The target is a bacterial enamine/imine deaminase: MTRIAYDSNDVIASGPYSNAIDAGNLVYFSGQTAMNSEGGKALIGDISKQTEQCFRNLLAILSAAGLNESNVVKVNVYLTDMNNFSAMNEVYKTYFSSPYPARTCIAVLGLPLGAEVEIEMIANKDH

The starting design is a 90-residue minibinder: ETYTVDDDGNITITRRFRNENGKLVRARLRIAPSDPLDEVVDGARRFYAVSGWTLVSVDVDPDGRVRFVFRSADGDEEKVIELDLPRFRQ

This is the structural model for those sequences.
């Protein structure tokens, strides 16, 4: 299978992964935390701003792929504490309109670099 | 843009361009040696379409060279891409 990878200057990618892989009709996005951007460590403790930065990172990579939020069909949200769900969700709901992408939201034992929110997406390139 | 081939025969084409928001972005197309021609053609078509290029023709010569011709969105420019894909030699 051929594959296409997308990157944006606004998002730090510093490991053995691509920020986005186009595998045909679907594009898979690496999970994003606020730590994938400059100044993200200053957001520790602020769930709303970390969530917003996750979306800003993902939207930059979507744009690099020629896509936007209306192409998103699945979102996974990872929290280090489910008590942060409400703060995350208030930001989350500003980025999508009905019909919403499918979503999974779970609590995990930890995220890279002390992040408290990580978000990943799958997008469909259909017009 | 750049063209590389790794030790396993994977071809990578790398393009850098500014998107609709003025941001500098990078796109990379990877073609594995086992990829069938229809996947290679579809991948190349999608890869260049991101920045407005339309695939016009594909030719495979007896030596396994695949030649792609693209036209710009305004129709004023042509881009030719040639890939050496030995598995398609006749």

The site comprises the target's N-terminal stretch, M1 to D10, a helical patch around S63, and nearby D22, G24 and K125. The binder's third strand pairs with the target's N-terminal strand through backbone hydrogen bonds, while its first helix rests against target I4 and Y6.

All structures and outcomes here are computed predictions, and binding has not been measured. Each design modifies the incumbent, the best design so far. Residues belong to the binder unless marked as the target's.

## Design 1

Problem: What does E20Y/D35K do?

Solution: The pair is expected to hurt. E20, on the second strand, only grazes target S63, but loop residue D35 nestles against target M1 and T2 and hydrogen-bonds to their backbone. Lysine cannot accept hydrogen bonds as aspartate does, which may matter, though the variant cannot be placed reliably.

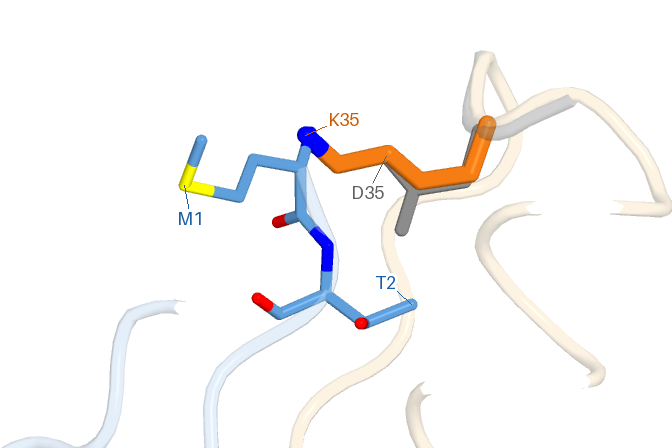
D35K near target M1 and T2, overlaid on the incumbent's pose, with the old side chain gray, the new one orange and target residues blue. Only one of the repeated predictions is pictured each time, with dashes for its possible hydrogen bonds; the text follows the consensus of the predictions, so the two can differ.

## Design 2

Problem: How does E39L/R46Y, in the first helix, fare?

Solution: It is expected to hurt badly. E39 only brushes target M1 and T2, whereas R46 lies against target I4 and G24 and forms a salt bridge with target D22. Tyrosine lacks the charge for that bridge, a possible cause, but no dependable pose emerges.

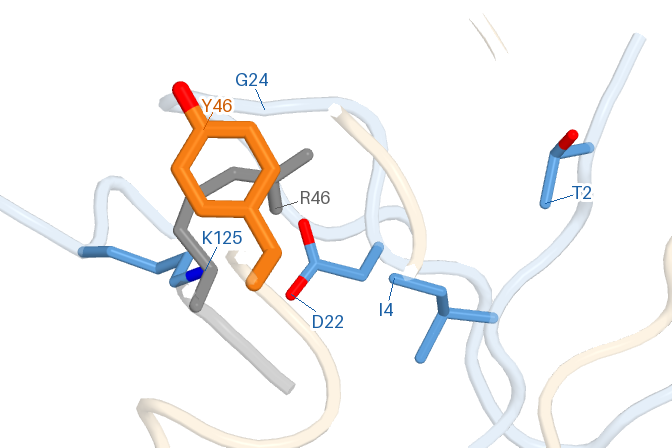
R46Y with target I4, D22, G24 and K125.

## Design 3

Problem: What follows from F17V/L29Q/D35G?

Solution: These substitutions are expected to hurt greatly. In the incumbent, second-strand F17 skims target A64, and third-strand L29 meets target I4. Glutamine puts a polar group at that hydrophobic contact, and glycine removes the side chain holding the target's N-terminus. Either could contribute; the new arrangement is uncertain.

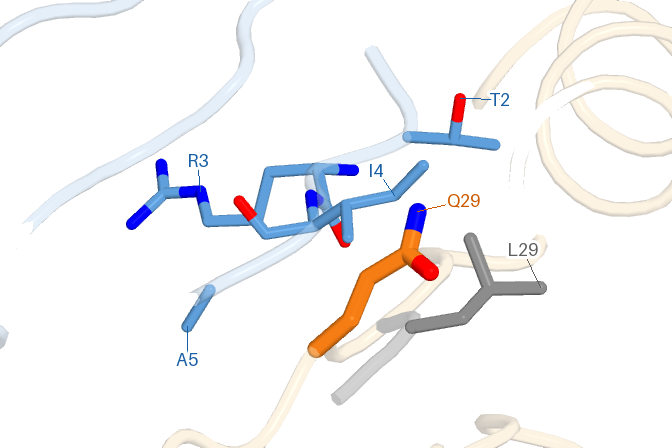
L29Q overlaid on the incumbent's pose, beside target T2 to A5.

## Design 4

Problem: Does E39Y/R46W help or hurt?

Solution: It is expected to hurt severely. Both helix positions become bulky aromatics, and tryptophan cannot reproduce arginine's salt bridge to target D22. Lost charge pairing and crowding are both plausible, with no trustworthy pose to distinguish them.

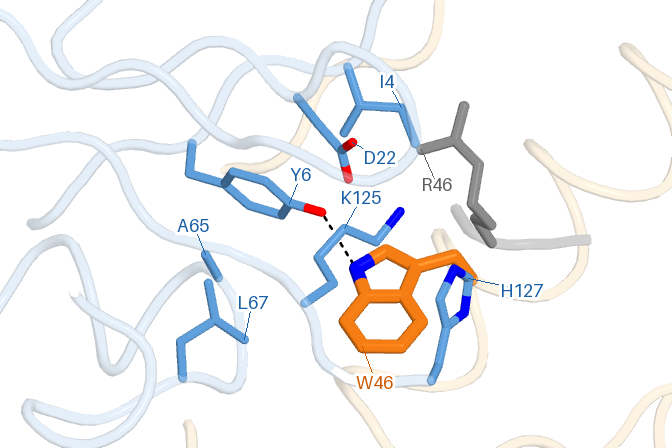
R46W among target I4, Y6, D22 and K125.

## Design 5

Problem: What is the effect of D35F/E39R?

Solution: This combination is expected to hurt. Phenylalanine cannot make aspartate's hydrogen bonds to target M1 and T2, and arginine reverses a charge beside the same residues. The target's N-terminus may prefer acidic neighbours, although the variant's contacts remain unresolved.

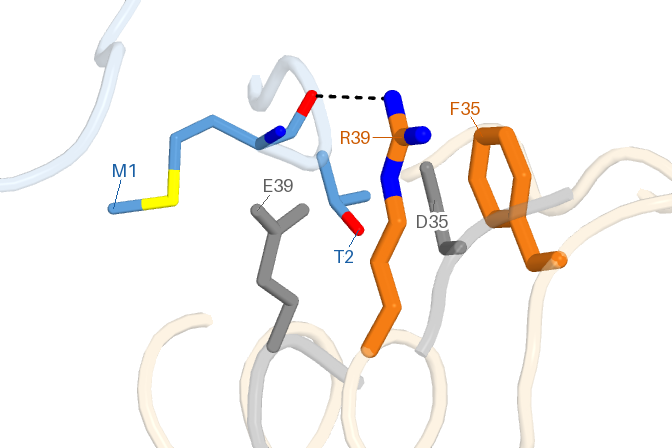
D35F/E39R beside target M1 and T2.

## Design 6

Problem: How does I31H/R46V compare with the incumbent?

Solution: The change is expected to hurt. I31, on the third strand, hardly reaches target T2. Valine at 46 is short and neutral, so the bridge to target D22 is again a suspect, but the binder's placement is unclear and neither substitution is isolated.

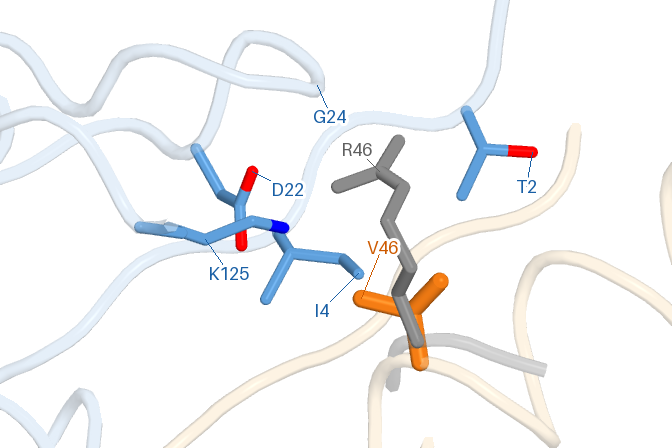
R46V with target I4, D22, G24 and K125.

## Design 7

Problem: What does R28T/A32E do?

Solution: The pair is expected to help, and it joins the incumbent. On the third strand, T28 keeps the backbone hydrogen bond to target A5 but gives up arginine's salt bridge to target D7. In the following loop, where alanine has no steady contact, E32 hydrogen-bonds to the backbone of target M1 and forms a salt bridge with target R3. These gains may outweigh the loss.

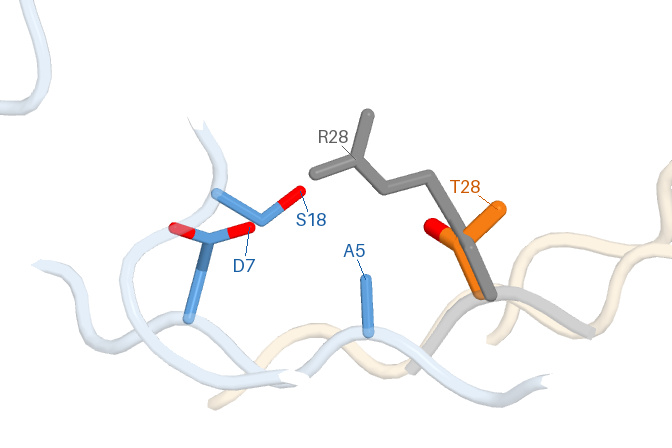
R28T near target A5, D7 and S18.

## Design 8

Problem: What comes of L24Q/E32N/D35H?

Solution: Together they are expected to hurt badly. In the incumbent, third-strand L24 pairs with target N9, while E32 and D35 hold the target's N-terminus. Removing both acids may loosen that end of the interface, but no reliable pose is available to confirm it.

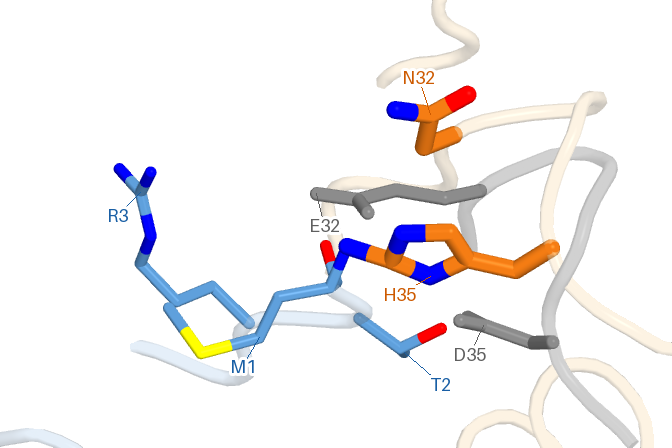
E32N/D35H with target M1, T2 and R3.

## Design 9

Problem: How does I31L/E39Q/F47R fare?

Solution: It is expected to hurt greatly, and the binder docks differently. Helix residue 47 leaves target I4 for target G66, L67 and the backbone of K125. Residue 39 moves from target M1 and T2 to target S63, and residue 31 loses its faint touch on target T2. A charge replacing the hydrophobic F47 may disfavor the original pose.

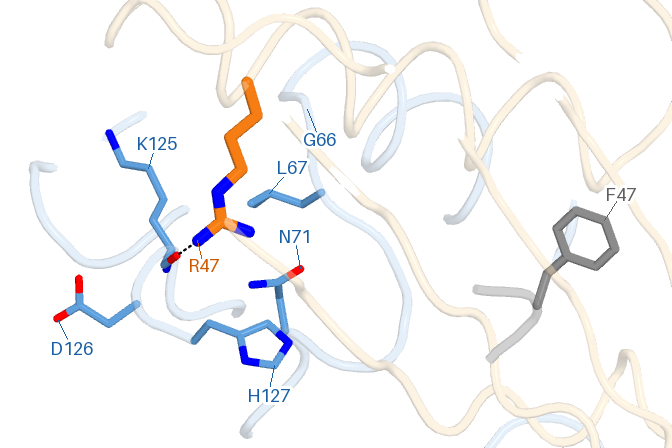
F47R near target G66, L67 and K125, with the old binder overlaid on the new pose.

## Design 10

Problem: Does D35S help or hurt?

Solution: It is expected to hurt. Serine keeps a hydrogen bond to the backbone of target M1, but loses aspartate's packing and its bonds to target T2. Although E32 and E39 gain contacts with target M1, L24 lets go of target N9 and R30 stops packing against target R3. This lone substitution suggests that a small hydroxyl cannot stand in for the carboxylate.

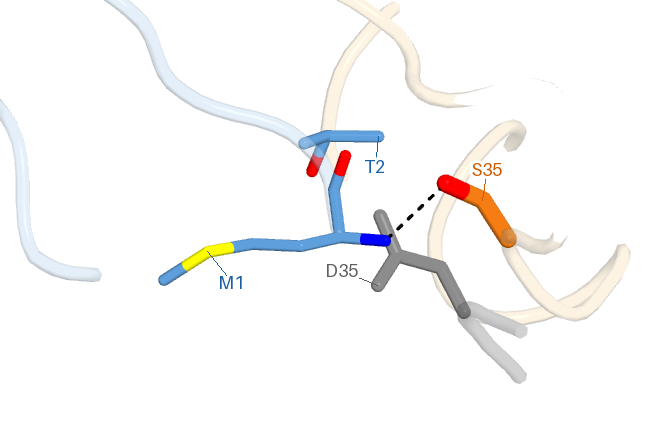
D35S beside target M1 and T2.

## Design 11

Problem: What is the effect of N19H, on the second strand?

Solution: Histidine here is expected to hurt. Asparagine hydrogen-bonds to target S63, which the new ring only grazes. The likely cost is giving up that bond without gaining another contact in exchange.

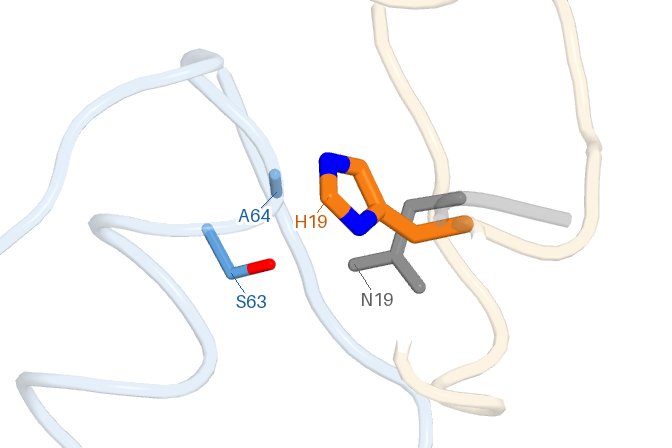
N19H near target S63 and A64.

## Design 12

Problem: What follows from A27G/E32D?

Solution: Shortening both residues is expected to hurt severely. Glycine removes the third-strand methyl group resting on target Y6 and may make the strand more flexible. D32 still bonds to the backbone of target M1 but misses the salt bridge to target R3. Contacts from N21 to target S63 and from L24 to target N9 also disappear, suggesting a wider loosening.

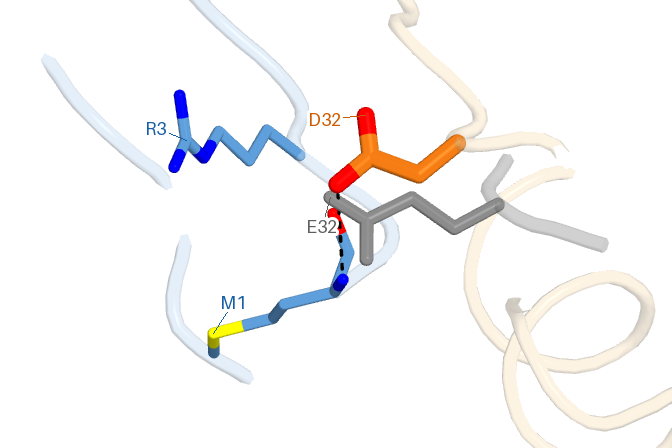
E32D with target M1 and R3.

## Design 13

Problem: What does R15K, on the second strand, do?

Solution: It is expected to help, so the incumbent now carries K15. Neither arginine nor lysine touches the target steadily. V25 gains packing against target S8, but the contacts offer no direct explanation.

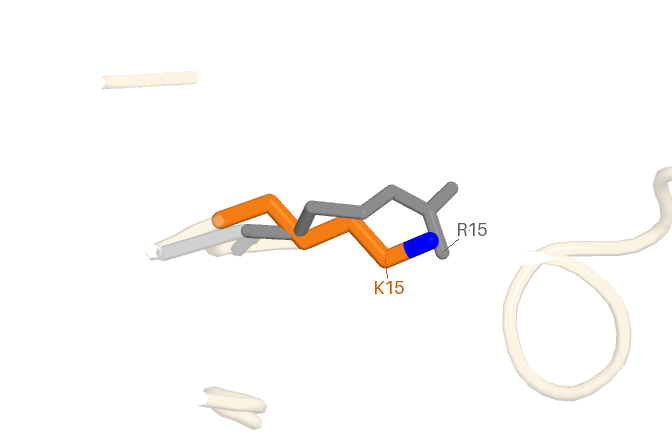
R15K, with no target residue close enough to draw.

## Design 14

Problem: How does T14I/N19Y/R30Y compare with the incumbent?

Solution: The trio is expected to help and is carried forward. Y19 trades hydrogen bonding to target S63 for packing against target A60 and S63. Third-strand Y30 keeps the backbone bond and packing with target R3 while removing a positive charge beside it. Second-strand residue 14 has no steady contact either way.

Elsewhere, V25 reaches target A60 and R26 bonds to target N9, while N21 loses its bond to target S63, and K23 and E32 lose their salt bridges to target D10 and R3. Better packing and less repulsion may explain the gain, though no single substitution can be credited.

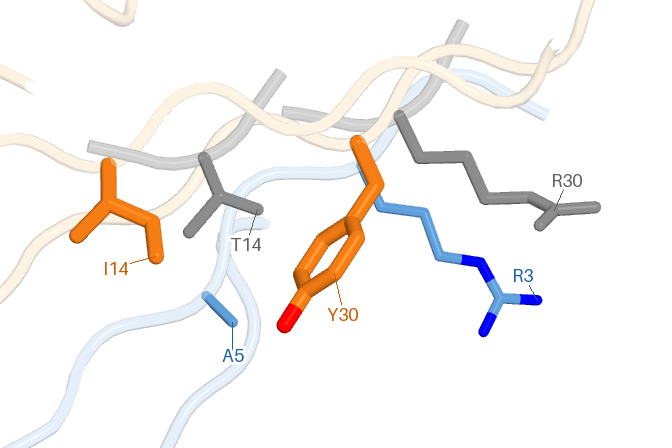
T14I/R30Y, with target R3 and A5.

## Design 15

Problem: What comes of K23D, on the third strand?

Solution: The charge reversal is expected to hurt badly. Lysine rests against target D10, whereas aspartate brings a like charge close to it. Repulsion is the probable cause, and may also explain why V25 loses target A60 and R26 loses its bond to target N9.

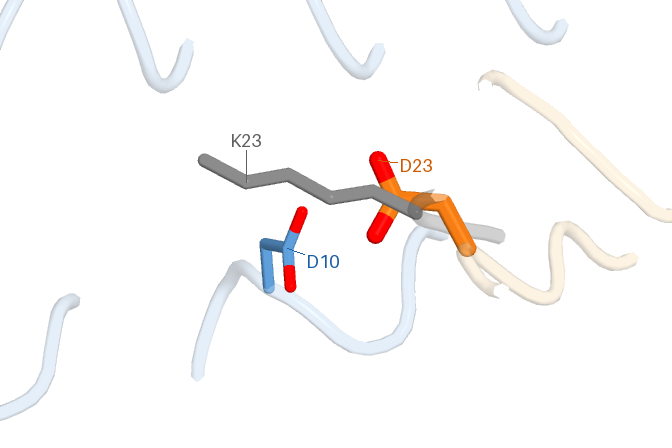
K23D beside target D10.

## Design 16

Problem: How does Y19W/V25Q fare?

Solution: It is expected to hurt greatly. W19 retains packing with target A60 and S63 and adds a hydrogen bond to the latter. Third-strand Q25 keeps target S8 and A64 but loses A60. F17, K23 and L29 gain contacts, while R26 loses its bond to target N9 and Y30 its packing with target R3. These mixed changes do not clearly explain the result, though polar glutamine may suit the alanine patch poorly.

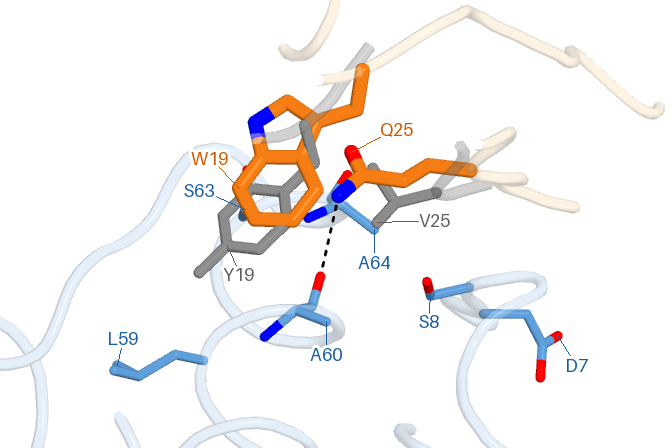
Y19W/V25Q among target S8, A60, S63 and A64.

## Design 17

Problem: Does R26L/E39V help or hurt?

Solution: The pair is expected to hurt. On the third strand, L26 preserves the backbone bond and packing with target D7, but loses the salt bridge to it and the hydrogen bond to target N9. V39 keeps target M1 but loses T2. Both positions appear to benefit from long, charged side chains, though their effects are not separated.

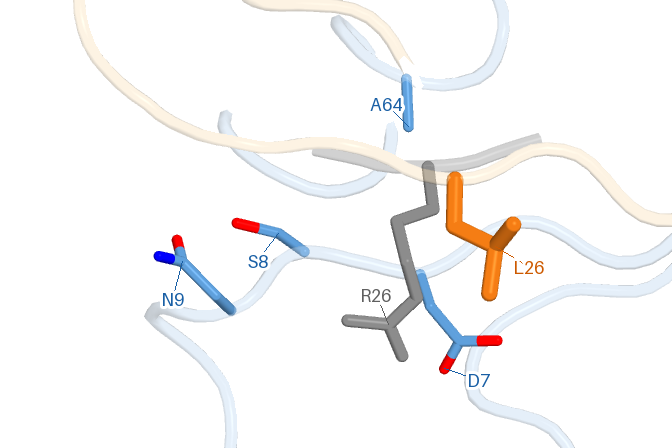
R26L near target D7, S8, N9 and A64.

## The resulting binder

Design 14 is the best overall. It carries T14I/R15K/N19Y/R28T/R30Y/A32E and is predicted to be far better than the start, with a confidently modelled interface.

Its sequence is: ETYTVDDDGNITIIKRFRYENGKLVRATLYIEPSDPLDEVVDGARRFYAVSGWTLVSVDVDPDGRVRFVFRSADGDEEKVIELDLPRFRQ

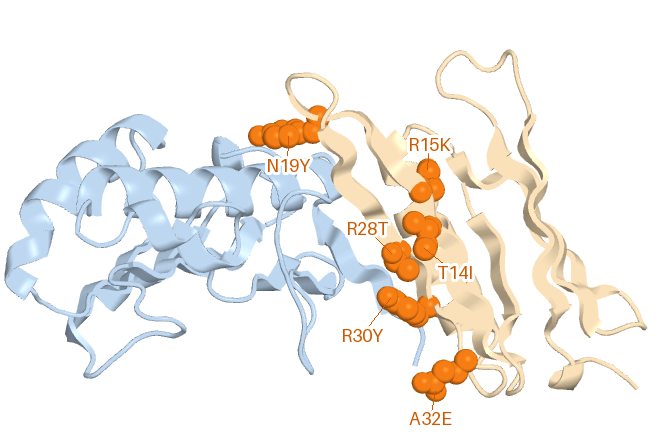
The final complex, with the target pale blue, the binder pale orange and side chains that differ from the start as orange spheres.

## What this target wants

The predictions favor a strand that pairs with the target's own, with the backbones of binder residues 24, 26, 28 and 30 bonding to target N9, D7, A5 and R3. Side chains should suit the charges along it: K23 and R26 near target D10 and D7, and a neutral residue such as Y30 beside target R3.

At the target's N-terminus, they favor the acidic hydrogen-bond acceptors E32, D35 and E39, of which only D35 is tested alone. Packing comes from aromatic Y19 and nonpolar V25 on the target helix, A27 on target Y6 and F47 on target I4, while R46 supplies a positive charge for target D22. Most of these preferences rest on combined substitutions.

The clearest things to avoid are an acid at 23, serine at 35 and histidine at 19. Designs that replace R46, put glycine at 27, or place polar side chains at 25, 29 or 47 are also predicted to do worse, though always alongside other changes.